The target is the YadA-like C-terminal region from Pseudomonadota.

Target sequence: MTNVKAGTEDTDAVNFSQLKATEKNINNKINNIDSKVNKVDKRLRAGIAGATATAGLPQAYLPGKSMLATAGDTYRNEAAIAVGYSRISDNGKVIYKLTGNSNTRGDFGGSIGMGYQW

Starting minibinder sequence: DPSRQDLQDLFDKLEAAADQATFALGEFMNGEISLEEMAERWADAIEKADNAVDDFEEIADSN

Here is the predicted structure of the unmutated complex.
């Protein structure tokens, strides 16, 4: 069967040119989805590296002392560096920290924490 | 005695300091600022955090 007119209604037949165009469009959409999935995967892995690096930061443990610390982590081919500042107040009752991390995907995150002890 | 507002003010100041420090770290790692500029912004964030906690402790110790 040759010279088939392009279908325009739901009950029409589809010609070979329409099938080829649809296949190309579907393949393009599949490729776009694959690219998005890969980007999300890498960004989430990098985010985990940042969170794990932050969890690895040491902190101050003596009254009136401050600590500036760094830690790093790698996770599934992504990496991150964390930096943290912590201090125990002069009276020893309050500990606080602030942290930041940056990863190989150019993302960053931060946190604060504080505790009261008696 | 610290009020609920005093505690909220402390957390707001600590969060602002953490955001400043985190943003500076990110800019440094992306090559947008120098190590010296990043260190200055961290030092400023640390000072703000220390001052906020010192102020809160004065309120807590004043009862």
């Amino acid at each position: 069967m040759t010279n088939v007119k392009a279908g325009t209604e739901d009950t029409d037949a589809v010609n070979f040119s329409q099938l080829k165009a649809t296949e190309k469009n579907i393949n393009n959409k599949i490729n776009n989805i694959d690219s998005k999935v890969n980007k999300v995967d890498k960004r989430l892995r990098a985010g985990i590296a940042g969170a794990t690096a932050t969890a690895g930061l040491p902190q101050a443990y003596l009254p009136g002392k401050s600590m500036l610390a760094t830690a790093g982590d790698t996770y599934r081919n992504e990496a991150a560096i964390a930096v943290g500042y912590s201090r125990i107040s002069d009276n020893g009752k309050v500990i606080y920290k602030l942290t930041g991390n940056s990863n190989t995907r150019g993302d960053f995150g931060g946190s604060i924490g504080m505790g009261y002890q008696w | 005695d610290p009020s609920r507002q005093d505690l909220q003010d402390l957390f707001d100041k600590l969060e602002a300091a953490a955001d400043q420090a985190t943003f500076a770290l990110g800019e440094f790692m992306n090559g947008e600022i120098s190590l010296e500029e990043m260190a200055e912004r961290w030092a400023d964030a640390i000072e703000k955090a220390d001052n906020a906690v010192d102020d809160f402790e004065e309120i807590a110790d004043s009862n």

Every structure and binding outcome here comes from prediction, not measurement.

Step 1 makes two mutations in the binder, Leu25→Tyr in helix 1 and Glu57→Ser in helix 2. Leu25 rests against target Val83, Gly100, Asn101 and Ser102, while Glu57 hydrogen-bonds to target Ser89. The binder bearing both is predicted to underperform the starting design, which remains the incumbent, the best design so far. The variant cannot be placed reliably on the target, and either the bulkier ring or the shortened hydrogen-bonding side chain could be responsible.

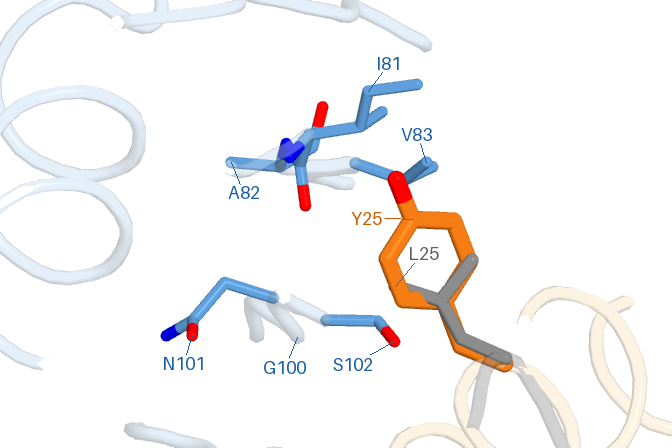
Leu25→Tyr laid onto the earlier pose, with the old side chain gray, the new one orange, and target residues including Val83, Gly100 and Ser102 blue. In every panel, a dashed line is a polar contact in that particular model; the text follows the consensus of the predictions, so the two can differ.

Step 2 reverses two charges on helix 2 with Asp50→Arg and Glu57→Arg. Asp50 hydrogen-bonds to target Tyr85 and Tyr96, and Glu57 to target Ser89. This binder is a far weaker predicted hit than the incumbent, and no dependable complex emerges. Carboxylates accept hydrogen bonds from hydroxyl groups, a role arginine cannot fill, and nearby target Arg87 may repel the added positive charge.

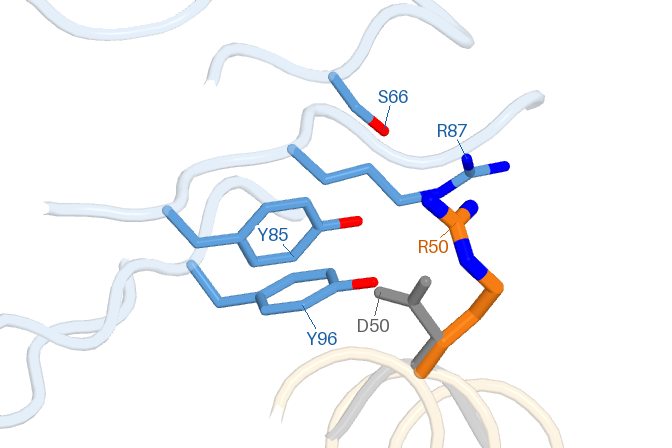
Asp50→Arg laid onto the earlier pose, near target Tyr85, Arg87 and Tyr96.

Step 3, Leu25→Asn, puts a polar amide in place of the leucine that covers target Val83 and Gly100 through Ser102. With asparagine in place, predicted binding falls. Its contacts are uncertain, but this short side chain probably gives up leucine's packing without making a hydrogen bond that compensates.

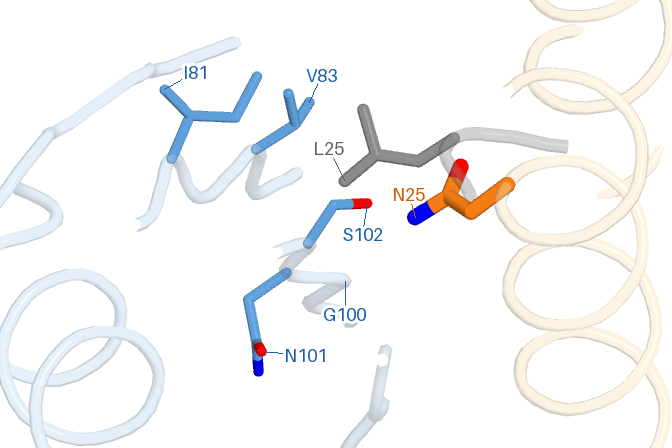
Leu25→Asn beside target Val83, Gly100, Asn101 and Ser102.

Step 4 is Asp50→Tyr, at the aspartate that links the hydroxyls of target Tyr85 and Tyr96. Carrying tyrosine, the binder is expected to bind far worse than the incumbent, and it has no trustworthy pose. An aromatic ring might seem a natural neighbor for two tyrosines, but the result suggests that they are better served by a compact hydrogen-bond acceptor.

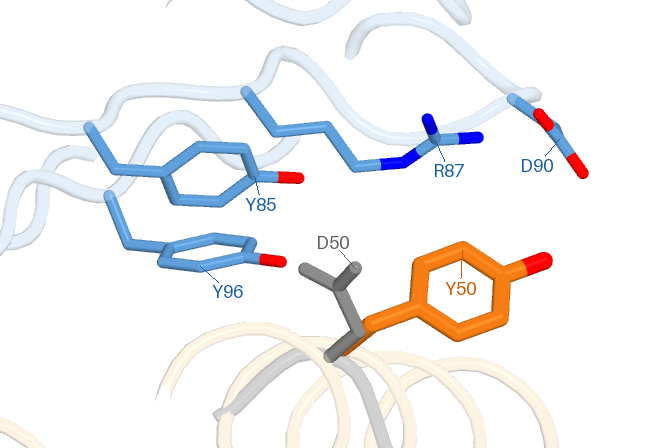
Asp50→Tyr with target Tyr85, Arg87, Asp90 and Tyr96.

Step 5, Leu14→Phe, enlarges a helix 1 residue that lies against target Ile112 and Met114. With phenylalanine, modelled binding holds about steady. The ring keeps both partners and also reaches target Tyr96 and Lys97, but binder Phe11 loses its contact with target Met114. The gain and the loss may cancel, and the incumbent keeps its leucine.

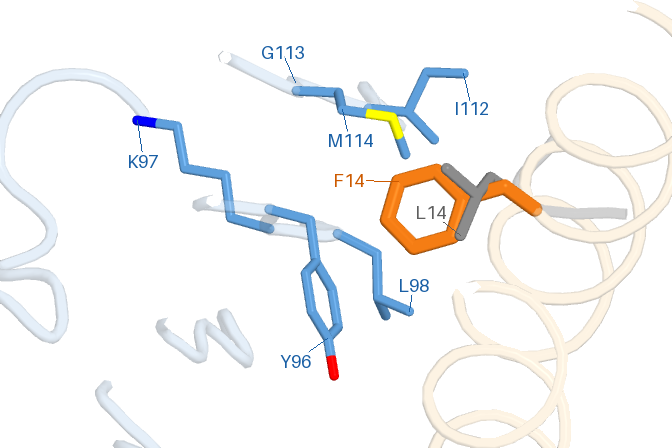
Leu14→Phe among target Tyr96, Lys97, Ile112 and Met114.

Step 6, Leu25→Ile, exchanges the leucine over target Val83 and Gly100 through Ser102 for its isomer. Predicted affinity for the target worsens, and the binding mode is left unresolved. Since size and hydrophobicity hardly change, shape is the likely cause: isoleucine branches next to the backbone and may fit this stretch of strand less well.

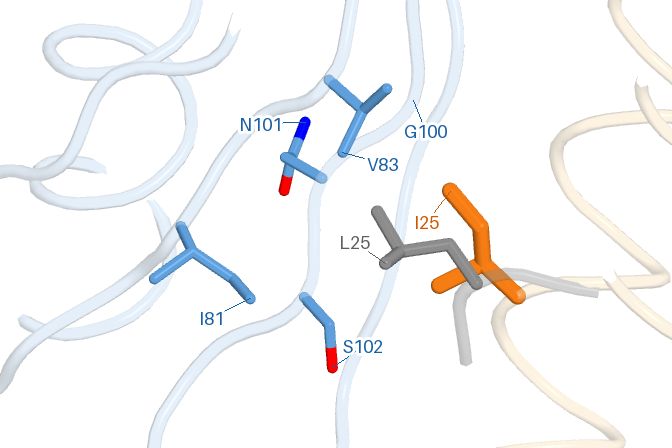
Leu25→Ile near target Val83, Gly100, Asn101 and Ser102.

Step 7 combines Ala18→Tyr in helix 1 with Trp42→Met in helix 2. Ala18 only grazes target Leu98, Ser111 and Ile112, whereas Trp42 lies on target Val83 and Gly84. The binder bearing this pair is predicted to underperform the incumbent by a wide margin, with no credible placement. Tyrosine may be too large for the space over the strands, methionine may fail to replace the broad indole surface, or both.

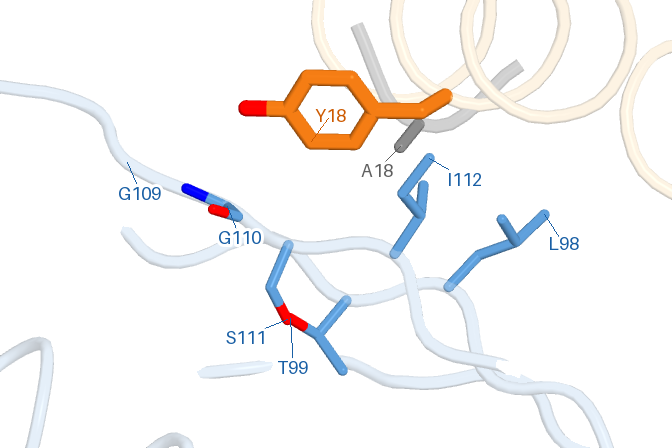
Ala18→Tyr facing target Leu98, Ser111 and Ile112.

Step 8, Asp50→Trp, again replaces the binder's hydrogen-bond partner for target Tyr85 and Tyr96. The result is a far weaker computed hit than the incumbent, and its contacts cannot be assigned. Tryptophan, tyrosine and the arginine of the earlier double mutant all add bulk while removing the carboxylate, which suggests that this site favors a small acidic group.

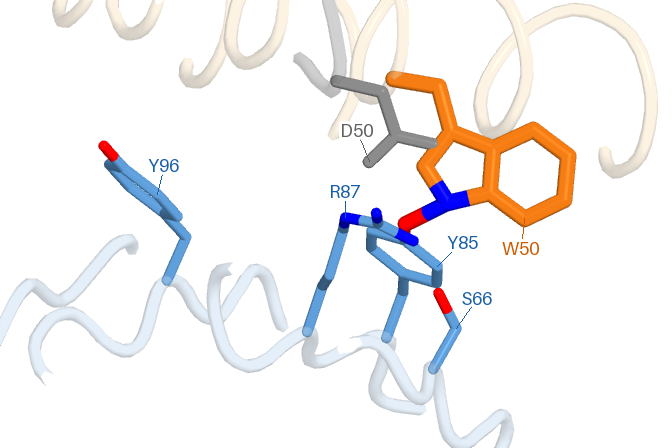
Asp50→Trp beside target Tyr85, Arg87 and Tyr96.

Step 9, Leu14→Val, shortens the side chain that meets target Ile112 and Met114. With valine in place, predicted binding falls, and no reliable pose is found. Because phenylalanine is tolerated here, a reasonable inference is that being nonpolar is not enough and the residue must also reach its partners. Valine is a poorer helix former as well.

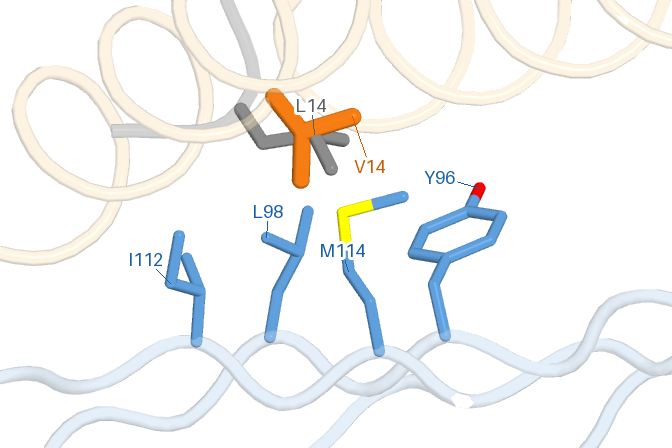
Leu14→Val with target Tyr96, Leu98, Ile112 and Met114.

Step 10 makes Leu25→Tyr alone, at the contact with target Val83 and Gly100 through Ser102. Carrying this mutation, the binder is predicted to bind worse than the incumbent, again without a well-defined complex. Tyrosine is thus sufficient for a loss like that of step 1, perhaps because its long phenol group fits poorly. The separate effect of Glu57→Ser remains unknown.

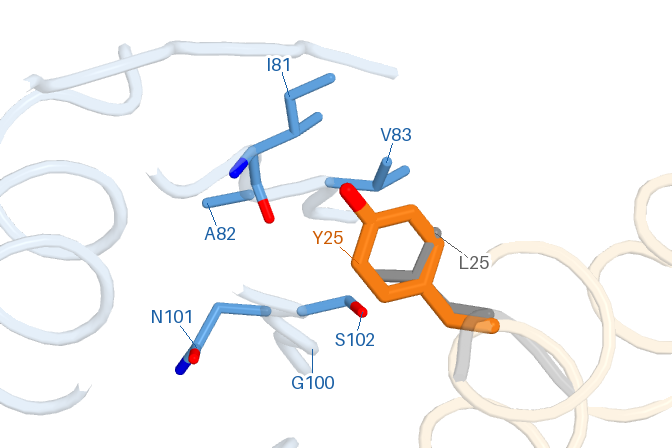
Leu25→Tyr laid onto the earlier pose, near target Val83, Gly100, Asn101 and Ser102.

Step 11 enlarges two helix 1 residues through Leu10→Trp and Ala17→Ile. Leu10 contacts target Met114, and Ala17 just brushes target Leu98. With these mutations, computed binding weakens and the binder's position becomes uncertain. The extra bulk may hold the helix away from the target's strands, although neither mutation is tested on its own.

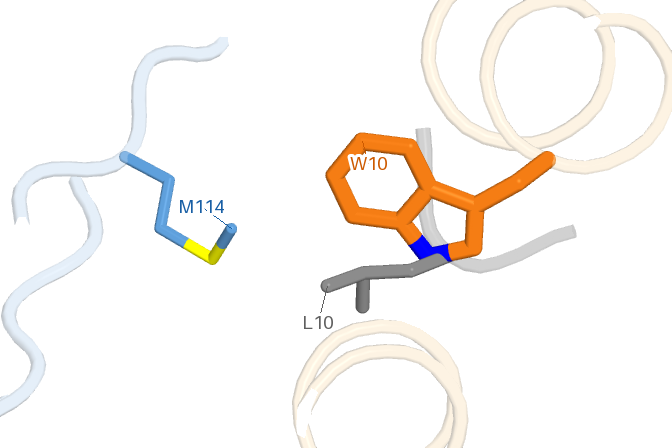
Leu10→Trp next to target Met114.

Step 12, Gly26→Arg, adds a long, charged side chain where helix 1 makes only glancing contact with target Ser102 and Phe108. Predicted affinity worsens. There is no dependable structure to show why, but glycine may permit a close approach that arginine obstructs. A position with little contact does not necessarily have room to spare.

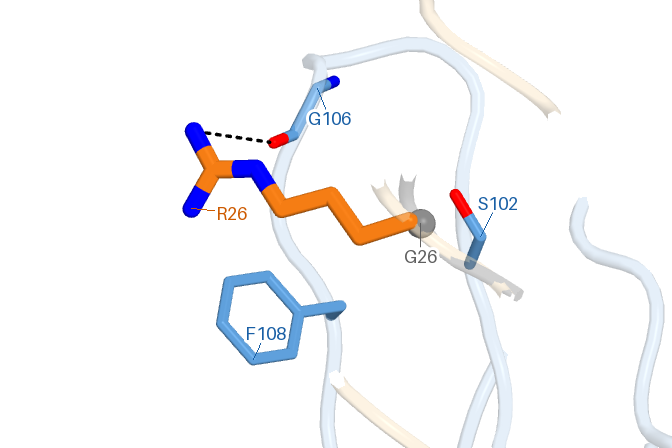
Gly26→Arg near target Ser102, Gly106 and Phe108.

Step 13 introduces Arg4→Glu and Asp6→Glu near the start of helix 1, where neither original residue has a lasting contact with the target. The binder bearing both is predicted to outperform the incumbent by a wide margin. It becomes the new incumbent, and both mutations are carried forward.

The glutamates make no persistent target contact either, and the changes appear elsewhere. Binder Pro2 and Leu7 now meet target Tyr116, and binder Leu14 reaches target Tyr96. Meanwhile, binder Thr22 leaves target Gly109 and Gly110, and binder Leu25 leaves target Asn101. Direct contacts at the mutated positions do not explain the gain. Negative charge generally stabilizes the N-terminal end of a helix, and glutamate forms helices more readily than aspartate, so the pair may help this end settle against the target. Neither mutation can be credited separately.

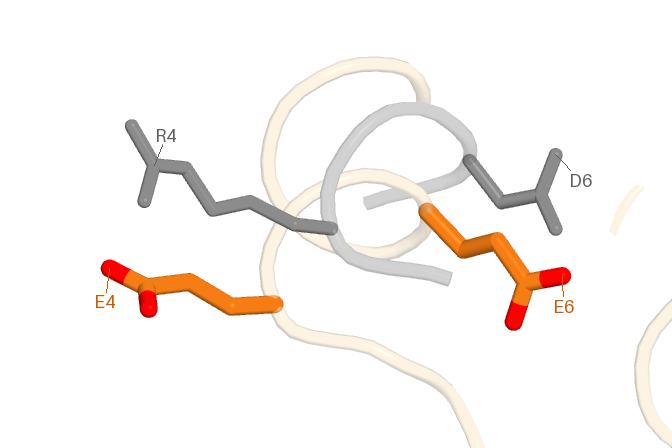
Arg4→Glu and Asp6→Glu, with the old binder laid onto the new pose and no target residue near enough to be drawn.

Step 14 makes Leu14→Asp and Ala49→Glu. In the incumbent, Leu14 touches target Tyr96, Ile112 and Met114, and Ala49 meets the same tyrosine from helix 2. This binder is a far weaker predicted hit, with no convincing pose. Burying carboxylates in a largely nonpolar patch would strip them of water without supplying a countercharge, which plausibly accounts for the pair's effect.

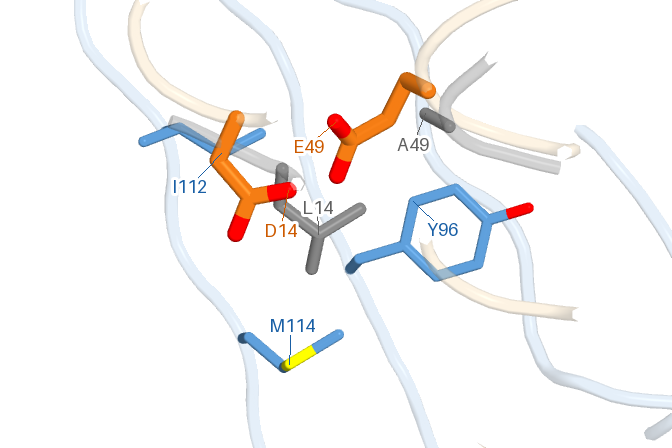
Leu14→Asp and Ala49→Glu with target Tyr96, Ile112 and Met114.

Step 15 pairs Phe11→Val with Asp54→Arg. Phe11 covers target Ile112 and Met114, while Asp54 forms a salt bridge with target Arg87 and sits near the like charge of target Asp90. With both mutations in place, predicted binding falls sharply.

Val11 scarcely reaches target Ile112, and Arg54 finds no steady partner, not even target Asp90. The contacts gained in step 13 disappear. Binder Glu15 now touches target Ile112, and binder Thr22 meets target Gly100 and hydrogen-bonds to the backbone of target Thr99, but these additions apparently do not compensate. Reduced packing and the missing salt bridge may both contribute.

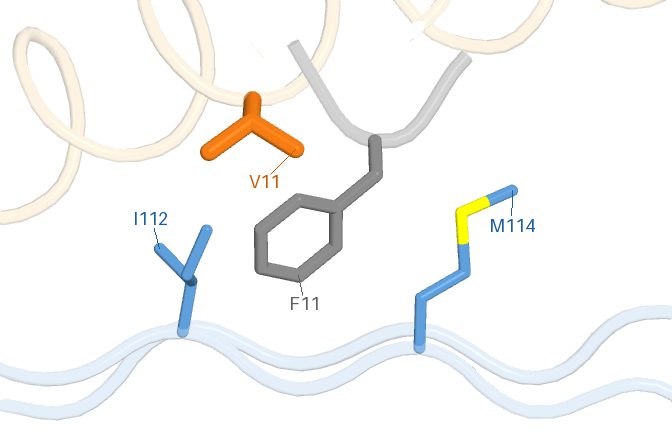
Phe11→Val beside target Ile112 and Met114.

Step 16, Leu14→Met, substitutes an unbranched chain for the leucine against target Tyr96, Ile112 and Met114. With methionine, modelled binding weakens. The new residue keeps target Tyr96 and Ile112, but the binder shifts: neither it nor binder Phe11 holds target Met114, and binder Pro2 and Leu7 leave target Tyr116. Farther along the helix, Thr22 picks up target Gly100 and Gly109, and Leu25 picks up target Val83. As in step 15, contact moves away from the start of helix 1, which suggests that keeping this end seated matters.

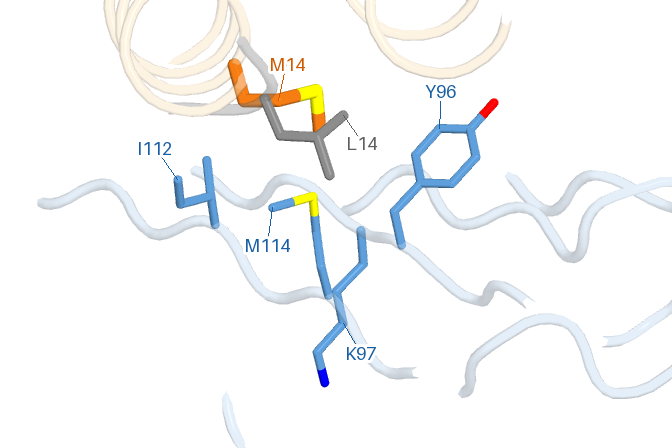
Leu14→Met among target Tyr96, Lys97, Ile112 and Met114.

Step 17, Leu10→Glu, places a charge where leucine lies against target Val94 and Met114. Predicted affinity worsens greatly, and the complex cannot be modelled with confidence. These nonpolar partners probably offer a carboxylate nothing in return for lost hydration. The contrast with binder positions 4 and 6 suggests that glutamate suits this helix where it stays clear of the hydrophobic interface.

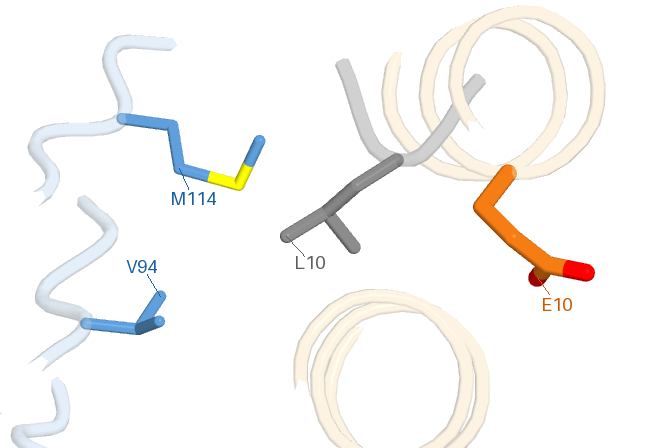
Leu10→Glu facing target Val94 and Met114.

Step 18 is Leu25→His, at a leucine that in the present incumbent touches target Gly100 and Phe108. Carrying histidine, the binder is predicted to bind far better, and it becomes the incumbent. His25 retains both contacts, adds target Asn101 and hydrogen-bonds to target Ser102, although binder Trp42 loses target Val83.

The compact imidazole ring appears to provide packing and a well-placed polar atom together. Isoleucine has no such atom, asparagine offers less surface, and tyrosine carries its hydroxyl much farther out. Those three were tried before the mutations at positions 4 and 6, however, so the comparison is not exact.

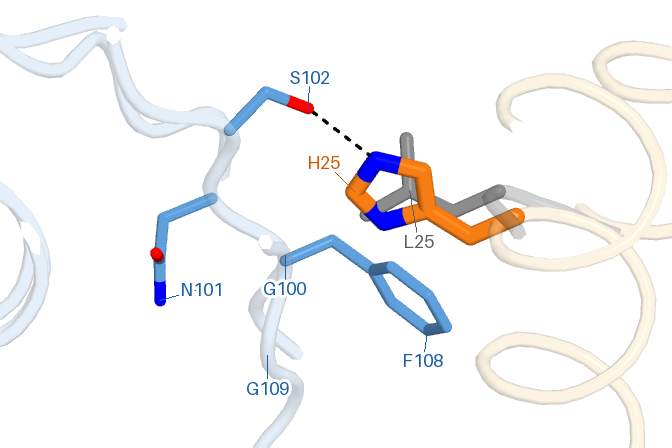
Leu25→His with target Gly100, Asn101, Ser102 and Phe108.

The best design overall carries Arg4→Glu, Asp6→Glu and Leu25→His. It is predicted to bind far better than the starting design, and its interface is modelled with confidence.

Final sequence: DPSEQELQDLFDKLEAAADQATFAHGEFMNGEISLEEMAERWADAIEKADNAVDDFEEIADSN

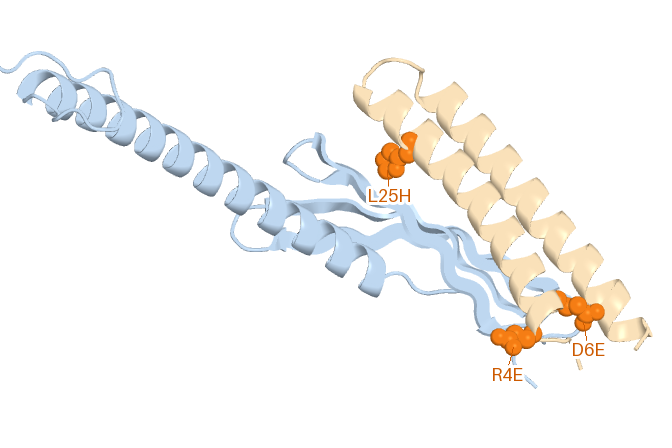
The whole final complex, with the target pale blue, the binder pale orange, and the side chains that differ from the start shown as orange spheres.

Against this target, the predictions favor a binder that lays a closely fitted nonpolar surface across the strands. Binder Leu10, Phe11 and Leu14 together cover target Val94, Tyr96, Ile112 and Met114, while binder Pro2, Leu7 and Phe56 gather at target Tyr116. Position 14 does best with leucine or, in the starting design, equally with phenylalanine. Glutamates at positions 4 and 6 are favored as a pair, apparently through an indirect effect.

The favored polar residues at the interface have specific partners. Binder position 25 prefers histidine, which lies against target Gly100 and Phe108 while hydrogen-bonding to target Ser102. On helix 2, Asp50 hydrogen-bonds to target Tyr96 and joins Asp54 in salt bridges to target Arg87, and Glu57 hydrogen-bonds to target Ser89 and Asn91. The case for a small acid is clearest at position 50, since positions 54 and 57 are changed only alongside other mutations.

The predictions disfavor large aromatics at binder position 50, valine or methionine at 14, tyrosine, asparagine or isoleucine at 25, glutamate at 10, and arginine at 26. With less certainty about each member, the paired mutations also argue against acids at 14 and 49, arginines along the acidic face of helix 2, smaller residues at 11 and 42, and added bulk at 10, 17 and 18.